The target is the YjcQ protein from Burkholderiales, or possibly one domain of it: MKRDWDLIRQQLTDIEEDRDVFVDIPKSPRWLDGETEAQYQEKIREYFATSNRICGHVELLAEAGYIEGIKIIRDSTGECHWAITTPRLTMTGHDLLDTMRSNSVWTAVKDIAKKKGIDLTFEVIKQLTGLALKQVVGS

The starting design is an 88-residue minibinder: SISTDQVKETLVELLGLESEDDLYVDVSDKGKISIYYKGEPVTSNIYEDGDYDVVLVYYVNEDGIEYLVNIWVDEDGNVVSSRLIRLN

Co-folded model of the target and the binder:
């Protein structure tokens, strides 16, 4: 799974704002009357793609120590579930989010990375934020 | 609505807890669950599985043993099945 830094930014923001990071995961699909097997399998594929992407990023943030209070659990079918206490950012989670808060700066970071053909990492984001800030404020 | 008394009874049985009186279980109007054991929050959730609601509990005991509990609750709010798995 490739890291989606826009999703990471959104998840950190949602947790800071006490919002549900799992809201975009659809209900587990059911085989409806009149559906072909191919139609049902496509619904299943789309469900797992969305669920695994969202839950996988939350799990990465928790493993990296950016968030606490969420446990990702996978059942025997591979379906992802989550259990919570009080979701929160850690201090390092706040520091990460601080580097990407401004929409204009964040957009500039992504544009610089795209133009230079470089993959975003936390260290690259920190360096590009400094450059992007100078461009946005005109210094 | 979910019978919180039956959920507490199931958790005591499966996890070997001391008493149901040590558990507080609340389910909000929005279907969110809050569980406390001896005043400490317990990592939990509710999700749908067909016509059932499933209470999910992640519990770590004093020895660091991690447990996962699933409790299936029918449309009438009754516990109809449960499962305990040790994770570590």
């Amino acid at each position: 799974m490739k890291r989606d830094w826009d999703l990471i930014r959104q998840q950190l923001t949602d947790i800071e704002e006490d919002r549900d990071v799992f809201v975009d995961i659809p209900k587990s699909p059911r085989w409806l009357d009149g559906e072909t097997e191919a139609q049902y399998q496509e619904k299943i594929r789309e469900y797992f793609a969305t669920s695994n992407r969202i839950c996988g990023h939350v799990e990465l943030l928790a493993e990296a120590g950016y968030i606490e209070g969420i446990k990702i659990i996978r059942d025997s079918t591979g379906e992802c579930h989550w259990a919570i206490t009080t979701p929160r950012l850690t201090m390092t989670g706040h520091d990460l989010l601080d580097t990407m808060r401004s929409n204009s700066v964040w957009t500039a970071v992504k544009d610089i990375a795209k133009k230079k053909g470089i993959d975003l990492t936390f260290e690259v984001i920190k360096q590009l934020t400094g450059l992007a800030l100078k461009q946005v404020v005109g210094s | 609505s979910i019978s919180t008394d039956q959920v507490k009874e199931t958790l005591v049985e499966l996890l070997g807890l001391e008493s149901e009186d040590d558990l507080y279980v609340d389910v909000s109007d929005k279907g969110k669950i809050s569980i406390y054991y001896k005043g400490e929050p317990v990592t939990s959730n509710i999700y749908e599985d067909g016509d059932y609601d499933v209470v999910l509990v992640y519990y770590v005991n004093e020895d660091g043993i991690e447990y996962l509990v699933n409790i299936w609750v029918d449309e009438d709010g009754n516990v109809v099945s449960s499962r305990l798995i040790r994770l570590n």

The site centers on two stretches of target strand, one carrying Ile70, Lys71 and Ile73, the other running from His81 to Ile84. The target's Lys27, Gly69 and Thr85 lie in loops around them. The binder docks its third strand here, with a backbone hydrogen bond from its Ser44 to the target's Ile84, while side chains from its fourth and fifth strands reach toward Lys71 and Ile73. All structures and effects below come from computation, not experiment. Each round makes substitutions in the best binder so far, the working design, and is judged against it.

Round 1 is T43Y+S81N, and next to the starting design this variant is predicted to bind far better. The binder's Thr43, in a loop, touches the target's Ala83, Ile84 and Thr85. Tyrosine keeps those contacts and extends to Gly69, Ile70 and Lys71, so its broad ring spans both stretches of the site. Binder position 81 makes no lasting contact as serine or asparagine, which makes Tyr43 the likelier cause, though it is not tested alone. Both substitutions go into the working design.

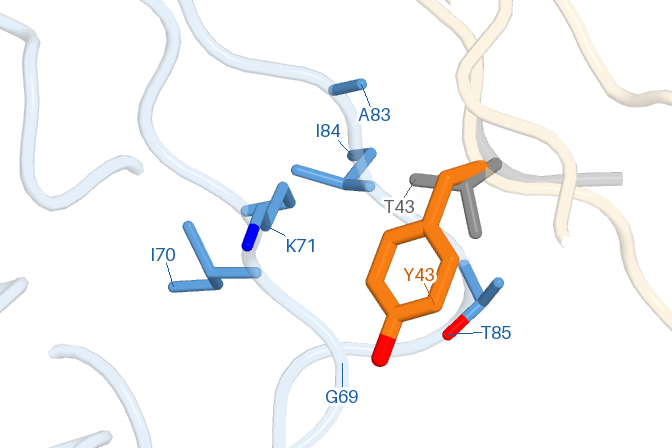
T43Y beside the target's Gly69 to Lys71 and Ala83 to Thr85, with the old side chain in gray, the new one in orange and target residues in blue. Only one of the repeated predictions is pictured each time, with dashes for its possible hydrogen bonds; the discussion ignores those that don't recur across predictions.

Round 2, E48I+L56E, appears highly detrimental to predicted binding. Isoleucine at binder position 48 cannot keep the salt bridge to the target's Lys27 and finds no other partner. On the binder's fourth strand, Glu56 trades leucine's hydrophobic contact with the target's Ile73 for a hydrogen bond to His81. That bond apparently does not cover the losses.

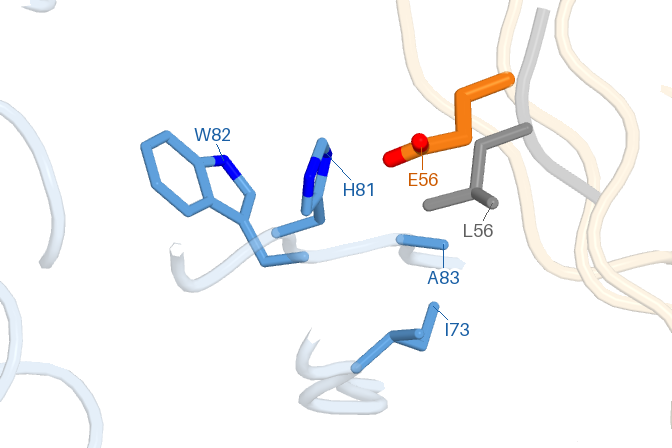
L56E with the target's Ile73, His81, Trp82 and Ala83.

In round 3, the predicted affinity conferred by Y43R+S44F trails far behind that of the working design. The variant cannot be placed reliably on the target, so there are no new contacts to read. Losing the tyrosine ring could be responsible, as could adding bulk where the binder's backbone meets the target's Ile84.

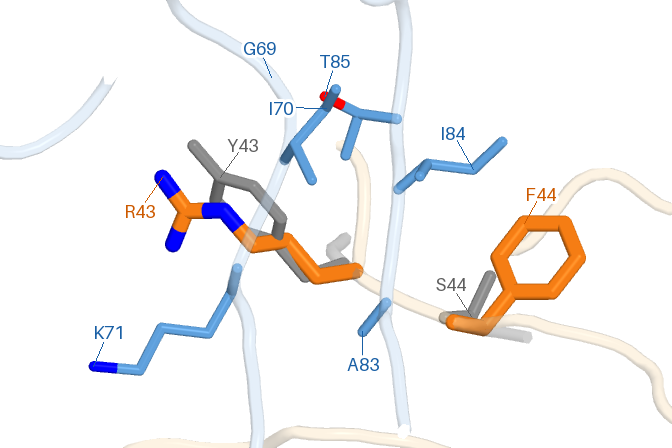
Y43R+S44F with the target's Gly69 to Lys71 and Ala83 to Thr85.

For round 4, P41H+N45L, the computed effect is strongly unfavorable, and the binding geometry is uncertain. In the working design, the binder's Pro41 rests against the target's Thr85, and its Asn45 hydrogen bonds to the backbone of Trp82. A leucine side chain cannot make that bond, but the proline replacement may matter too.

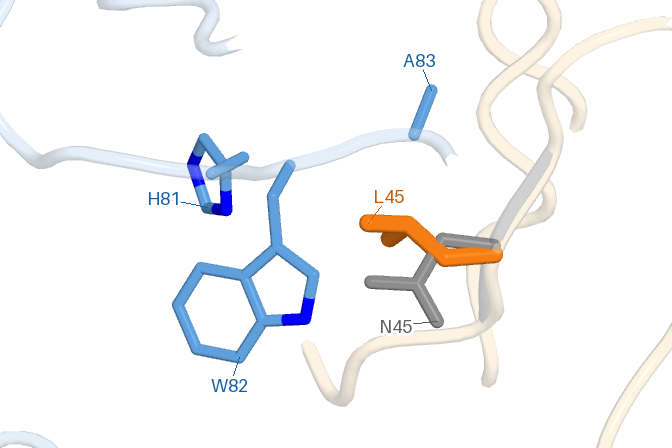
N45L laid onto the earlier design's pose, near the target's His81, Trp82 and Ala83.

Round 5 looks at L56K+Y58E. Predicted call: it sharply reduces binding. These neighbors on the binder's fourth strand had lain against the target's Ile73 and Lys71, respectively. No trustworthy complex emerges, and my guess is that two charges suit this partly greasy patch poorly.

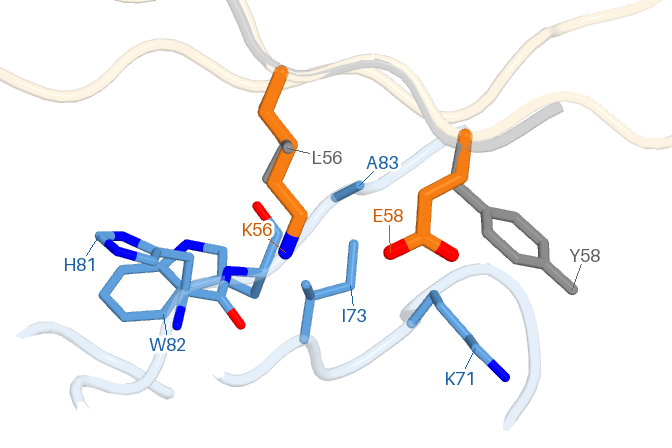
L56K+Y58E laid onto the earlier design's pose, near the target's Lys71, Ile73 and His81 to Ala83.

In round 6, the predicted effect of P41Q+N45W, judged against the working design, is about neutral. The binder's Gln41 adds hydrogen bonds to the target's Thr85 and Thr86. Trp45 gives up the bond to the Trp82 backbone but lays its large ring against the target's Asp20, Trp82 and Ile84. Elsewhere, the binder's Asp49 pairs with the target's Arg30, while its Tyr47 leaves His81. Gains and losses may simply cancel, and neither substitution is kept.

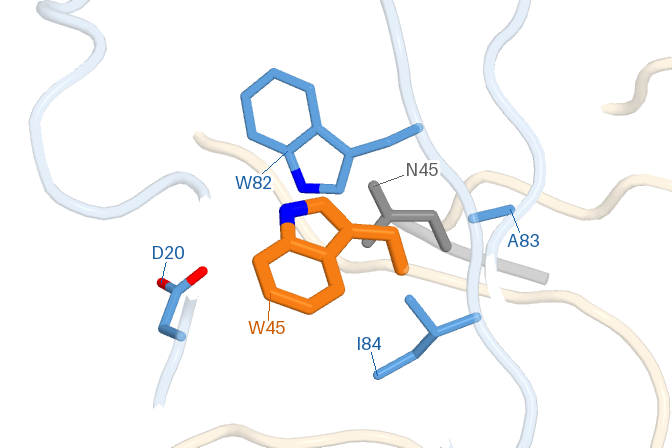
N45W with the target's Asp20, Trp82, Ala83 and Ile84.

Round 7 is Y43F+N45T, which is predicted to bind worse than the working design. The binder's Phe43 reaches the same target residues as tyrosine did. Thr45 touches the target's Trp82 and Ala83 but loses the hydrogen bond, without tryptophan's large surface to offer in exchange. I suspect position 45, although the missing tyrosine hydroxyl cannot be ruled out.

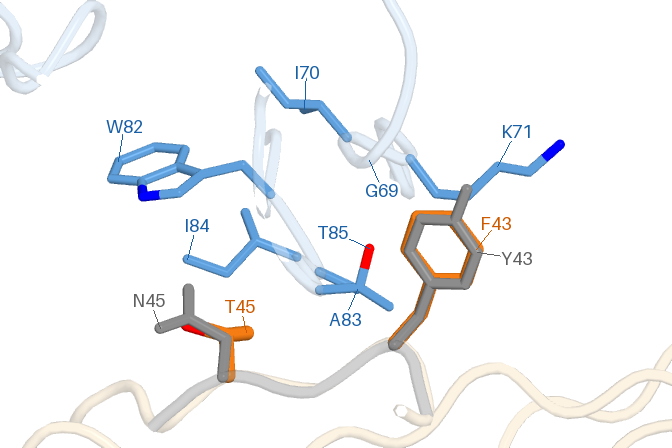
Y43F+N45T with the target's Gly69 to Lys71 and Trp82 to Thr85.

Round 8, Y43Q+Y58D, appears very damaging to modelled binding. The binder's Gln43 retreats to the original threonine's footprint, losing the target's Gly69, Ile70 and Lys71. The short Asp58 only grazes Lys71, Ile73 and Ala83. A new salt bridge from the binder's Glu66 to Lys71 does not seem to offset the removal of two rings.

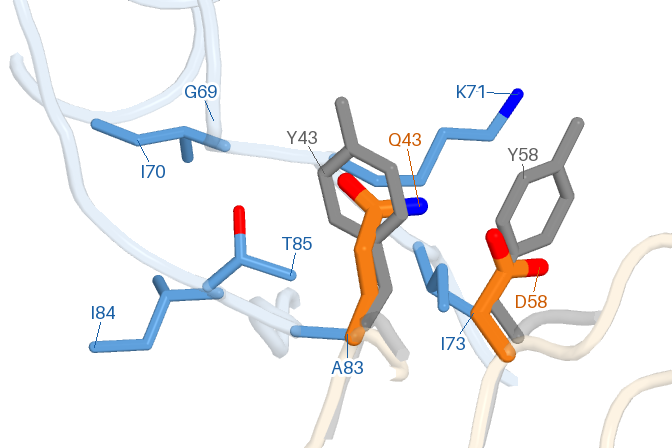
Y43Q+Y58D with the target's Gly69 to Lys71, Ile73 and Ala83 to Thr85.

In round 9, the affinity expected from L56A+Y58M falls well short of the working design's. The binder's Met58 actually reaches more of the target than tyrosine did, adding Ile73 and Ala83 to Lys71. Ala56, however, loses touch with the target, which points to the missing leucine as the likelier problem.

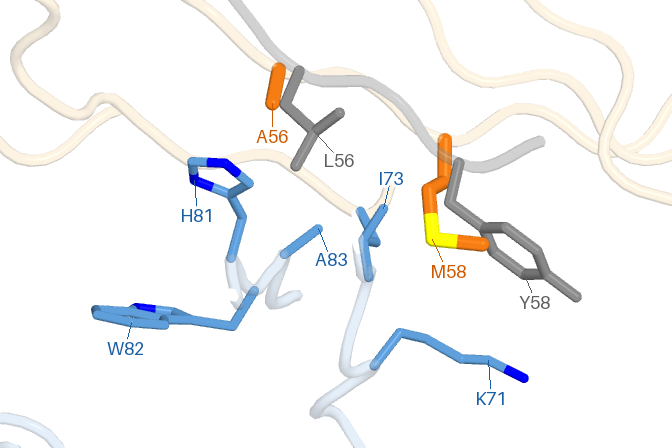
L56A+Y58M with the target's Lys71, Ile73 and His81 to Ala83.

For round 10, S44M+N45W, the computed effect is essentially null. The binder's Met44 keeps the hydrogen bond to the target's Ile84, which needs only main-chain atoms. Trp45 again swaps a hydrogen bond for contact with the target's Trp82 and Ile84, and the binder's Tyr47 again leaves His81. Tryptophan looks tolerable here, but the working design stays as it is.

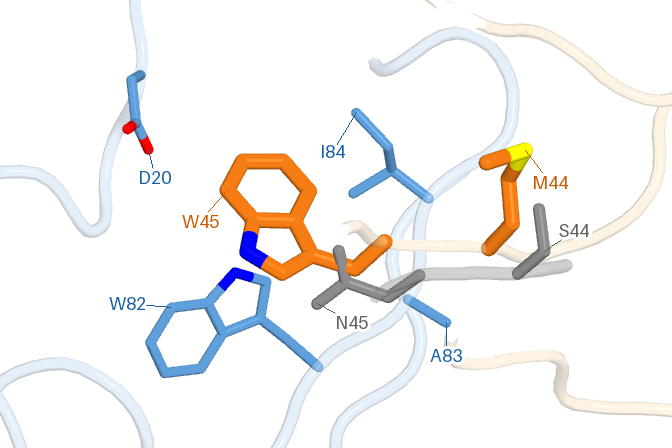
S44M+N45W with the target's Asp20 and Trp82 to Ile84.

Round 11 looks at S19E+S44A. Predicted call: it does little or nothing to binding. Binder position 19 is in a loop and engages the target neither before nor after. Ala44 preserves the backbone bond to the target's Ile84, so the serine hydroxyl seems dispensable. Neither substitution is carried forward.

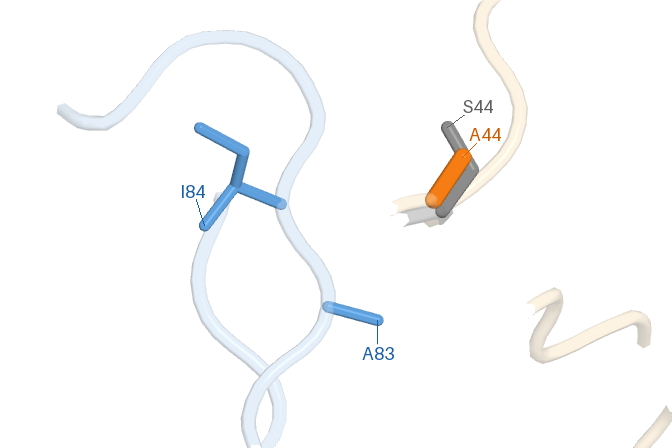
S44A with the target's Ala83 and Ile84.

In round 12, the predicted effect of N45V+Y47L is a large reduction in binding, with no dependable placement on the target. The pair removes the binder's amide that bonds to the target's Trp82 and the ring that meets His81. Their shares of the loss cannot be separated.

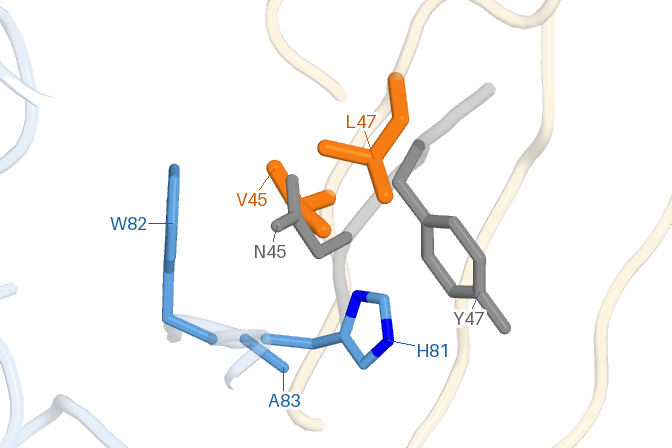
N45V+Y47L with the target's His81, Trp82 and Ala83.

Round 13 is Y43I+L56I, and this variant is predicted to bind far worse than the working design. Its docking is too uncertain to interpret. Both binder positions stay hydrophobic, so shape may be the issue: isoleucine lacks the flat ring of Tyr43 and branches closer to the backbone than Leu56.

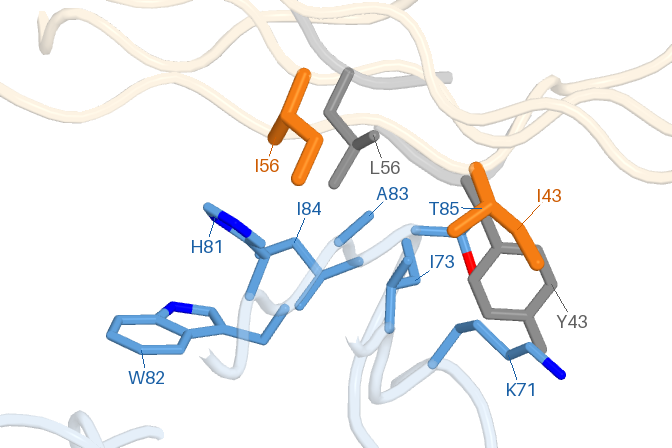
Y43I+L56I with the target's Lys71, Ile73 and His81 to Thr85.

Round 14, L56R+L68K, appears strongly detrimental in the prediction. Both binder leucines had touched the target's Ile73. Arg56 now hydrogen bonds to the target's His81, the binder's Tyr47 loses that histidine, and Lys68 makes no lasting contact. Lost packing is a plausible cause, and added positive charge near the target's Lys71 may also hurt.

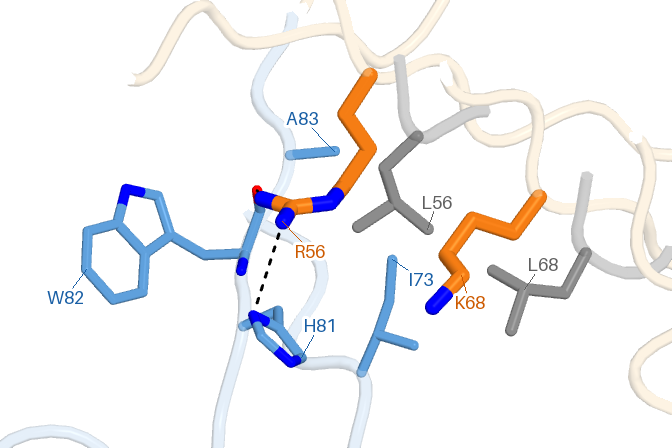
L56R+L68K with the target's Ile73 and His81 to Ala83.

In round 15, the predicted affinity conferred by K32E+Y47F roughly equals that of the working design. Binder position 32 stays out of the interface with either charge. Phe47 lets go of the target's His81 at no evident cost, suggesting that this contact is minor. The working design is unchanged.

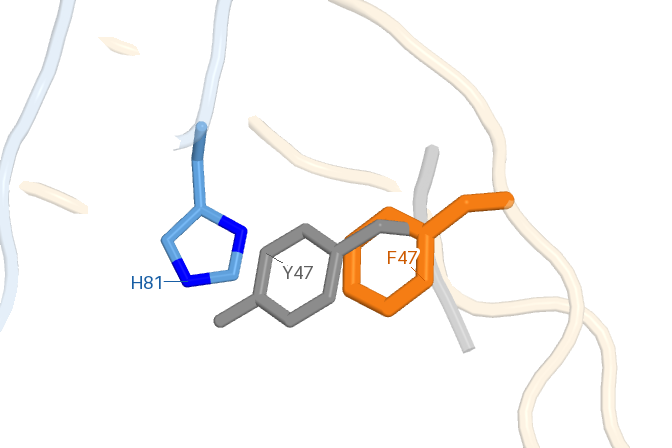
Y47F with the target's His81.

For round 16, Y58V+L68E, the computed effect is favorable. The binder's compact Val58 touches the target's Ile73 as well as Lys71, and Glu68, on the fifth strand, keeps leucine's contact with Ile73. The binder's Leu56 now meets the target's Ala83, and its Glu66 forms a salt bridge with Lys71. A smaller side chain may let the sheet settle better, and extra negative charge may suit the lysine, but neither substitution is tested alone. Both join the working design.

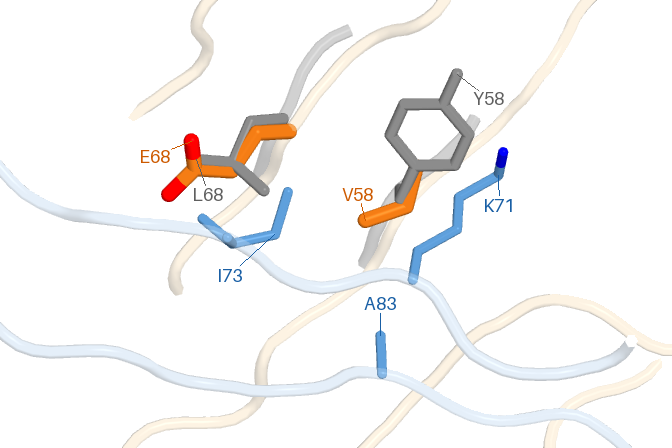
Y58V+L68E with the target's Lys71, Ile73 and Ala83.

Round 17 looks at D51P+L56E. Predicted call: it greatly reduces binding, and no reliable complex results. In the working design, the binder's Asp51 reaches from a loop to pair with the target's Arg30, and its Leu56 sits against Ala83. Proline cannot form that salt bridge, and glutamate puts a charge in a hydrophobic spot, so either could be responsible.

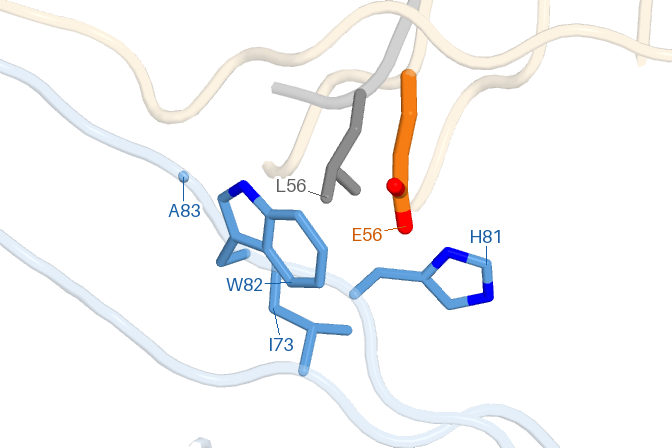
L56E with the target's Ile73, His81, Trp82 and Ala83.

In round 18, the predicted effect of N45V+E68Q is a reduction in binding. Like threonine earlier, the binder's Val45 touches the target's Trp82 and Ala83 without the hydrogen bond. Gln68 drops the negative charge and only brushes the target's Ile73, while the binder's Leu56 shifts from Ala83 to Ile73 and His81. Both substitutions may contribute.

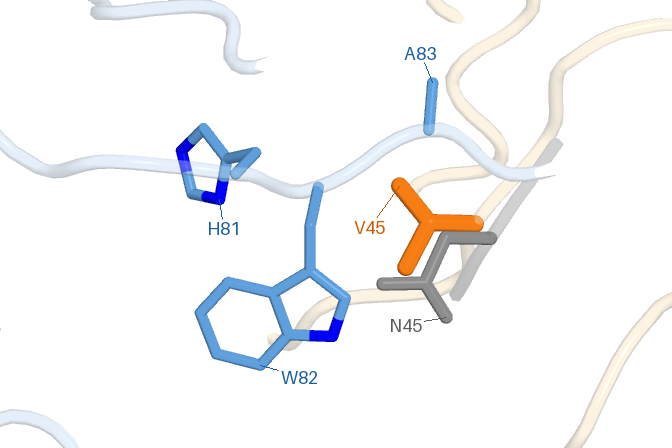
N45V with the target's His81, Trp82 and Ala83.

Round 19 is E48Q+V58K, predicted to bind far worse than the working design, with no well-defined position on the target. Gln48 removes the binder's charge partner for the target's Lys27, and Lys58 would bring a positive charge up against the target's Lys71. Unfavorable electrostatics is a reasonable inference, though there are no contacts to confirm it.

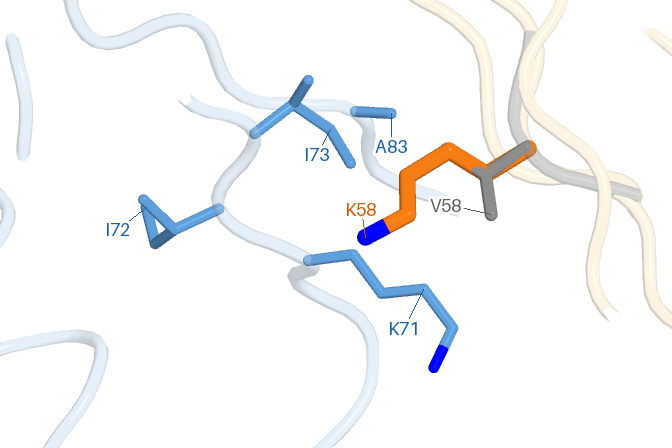
V58K laid onto the earlier design's pose, near the target's Lys71, Ile72, Ile73 and Ala83.

The best design overall comes from round 16 and carries T43Y+S81N+Y58V+L68E. It is predicted to bind far better than the start, with a confidently modelled interface: SISTDQVKETLVELLGLESEDDLYVDVSDKGKISIYYKGEPVYSNIYEDGDYDVVLVVYVNEDGIEYEVNIWVDEDGNVVNSRLIRLN

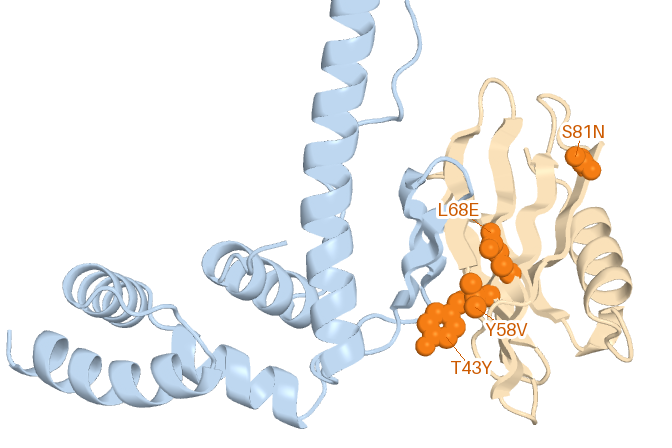
The whole final complex, with the target in pale blue, the binder in pale orange and the side chains that differ from the start as orange spheres.

For this target, the predictions favor an aromatic ring at binder position 43, preferably tyrosine, spanning the target's Gly69 to Lys71 and Ala83 to Thr85. Position 44 supplies a backbone bond to the target's Ile84 and accepts serine, alanine or methionine. Position 45 does well with asparagine bonding to the target's Trp82, or with tryptophan covering it.

Facing the target's Lys71, Ile73 and Ala83, the favored binder combination is Leu56, a compact Val58 and Glu68. Acidic residues complete the interface, with the binder's Glu48, Asp51 and Glu66 pairing with the target's Lys27, Arg30 and Lys71, respectively.

The predictions argue against replacing the binder's Leu56, removing the ring at 43, putting leucine, valine or threonine at 45, placing a charge at 58, or giving up the acids at 48 and 51. Every substitution came paired with another, so these position-by-position preferences remain inferences.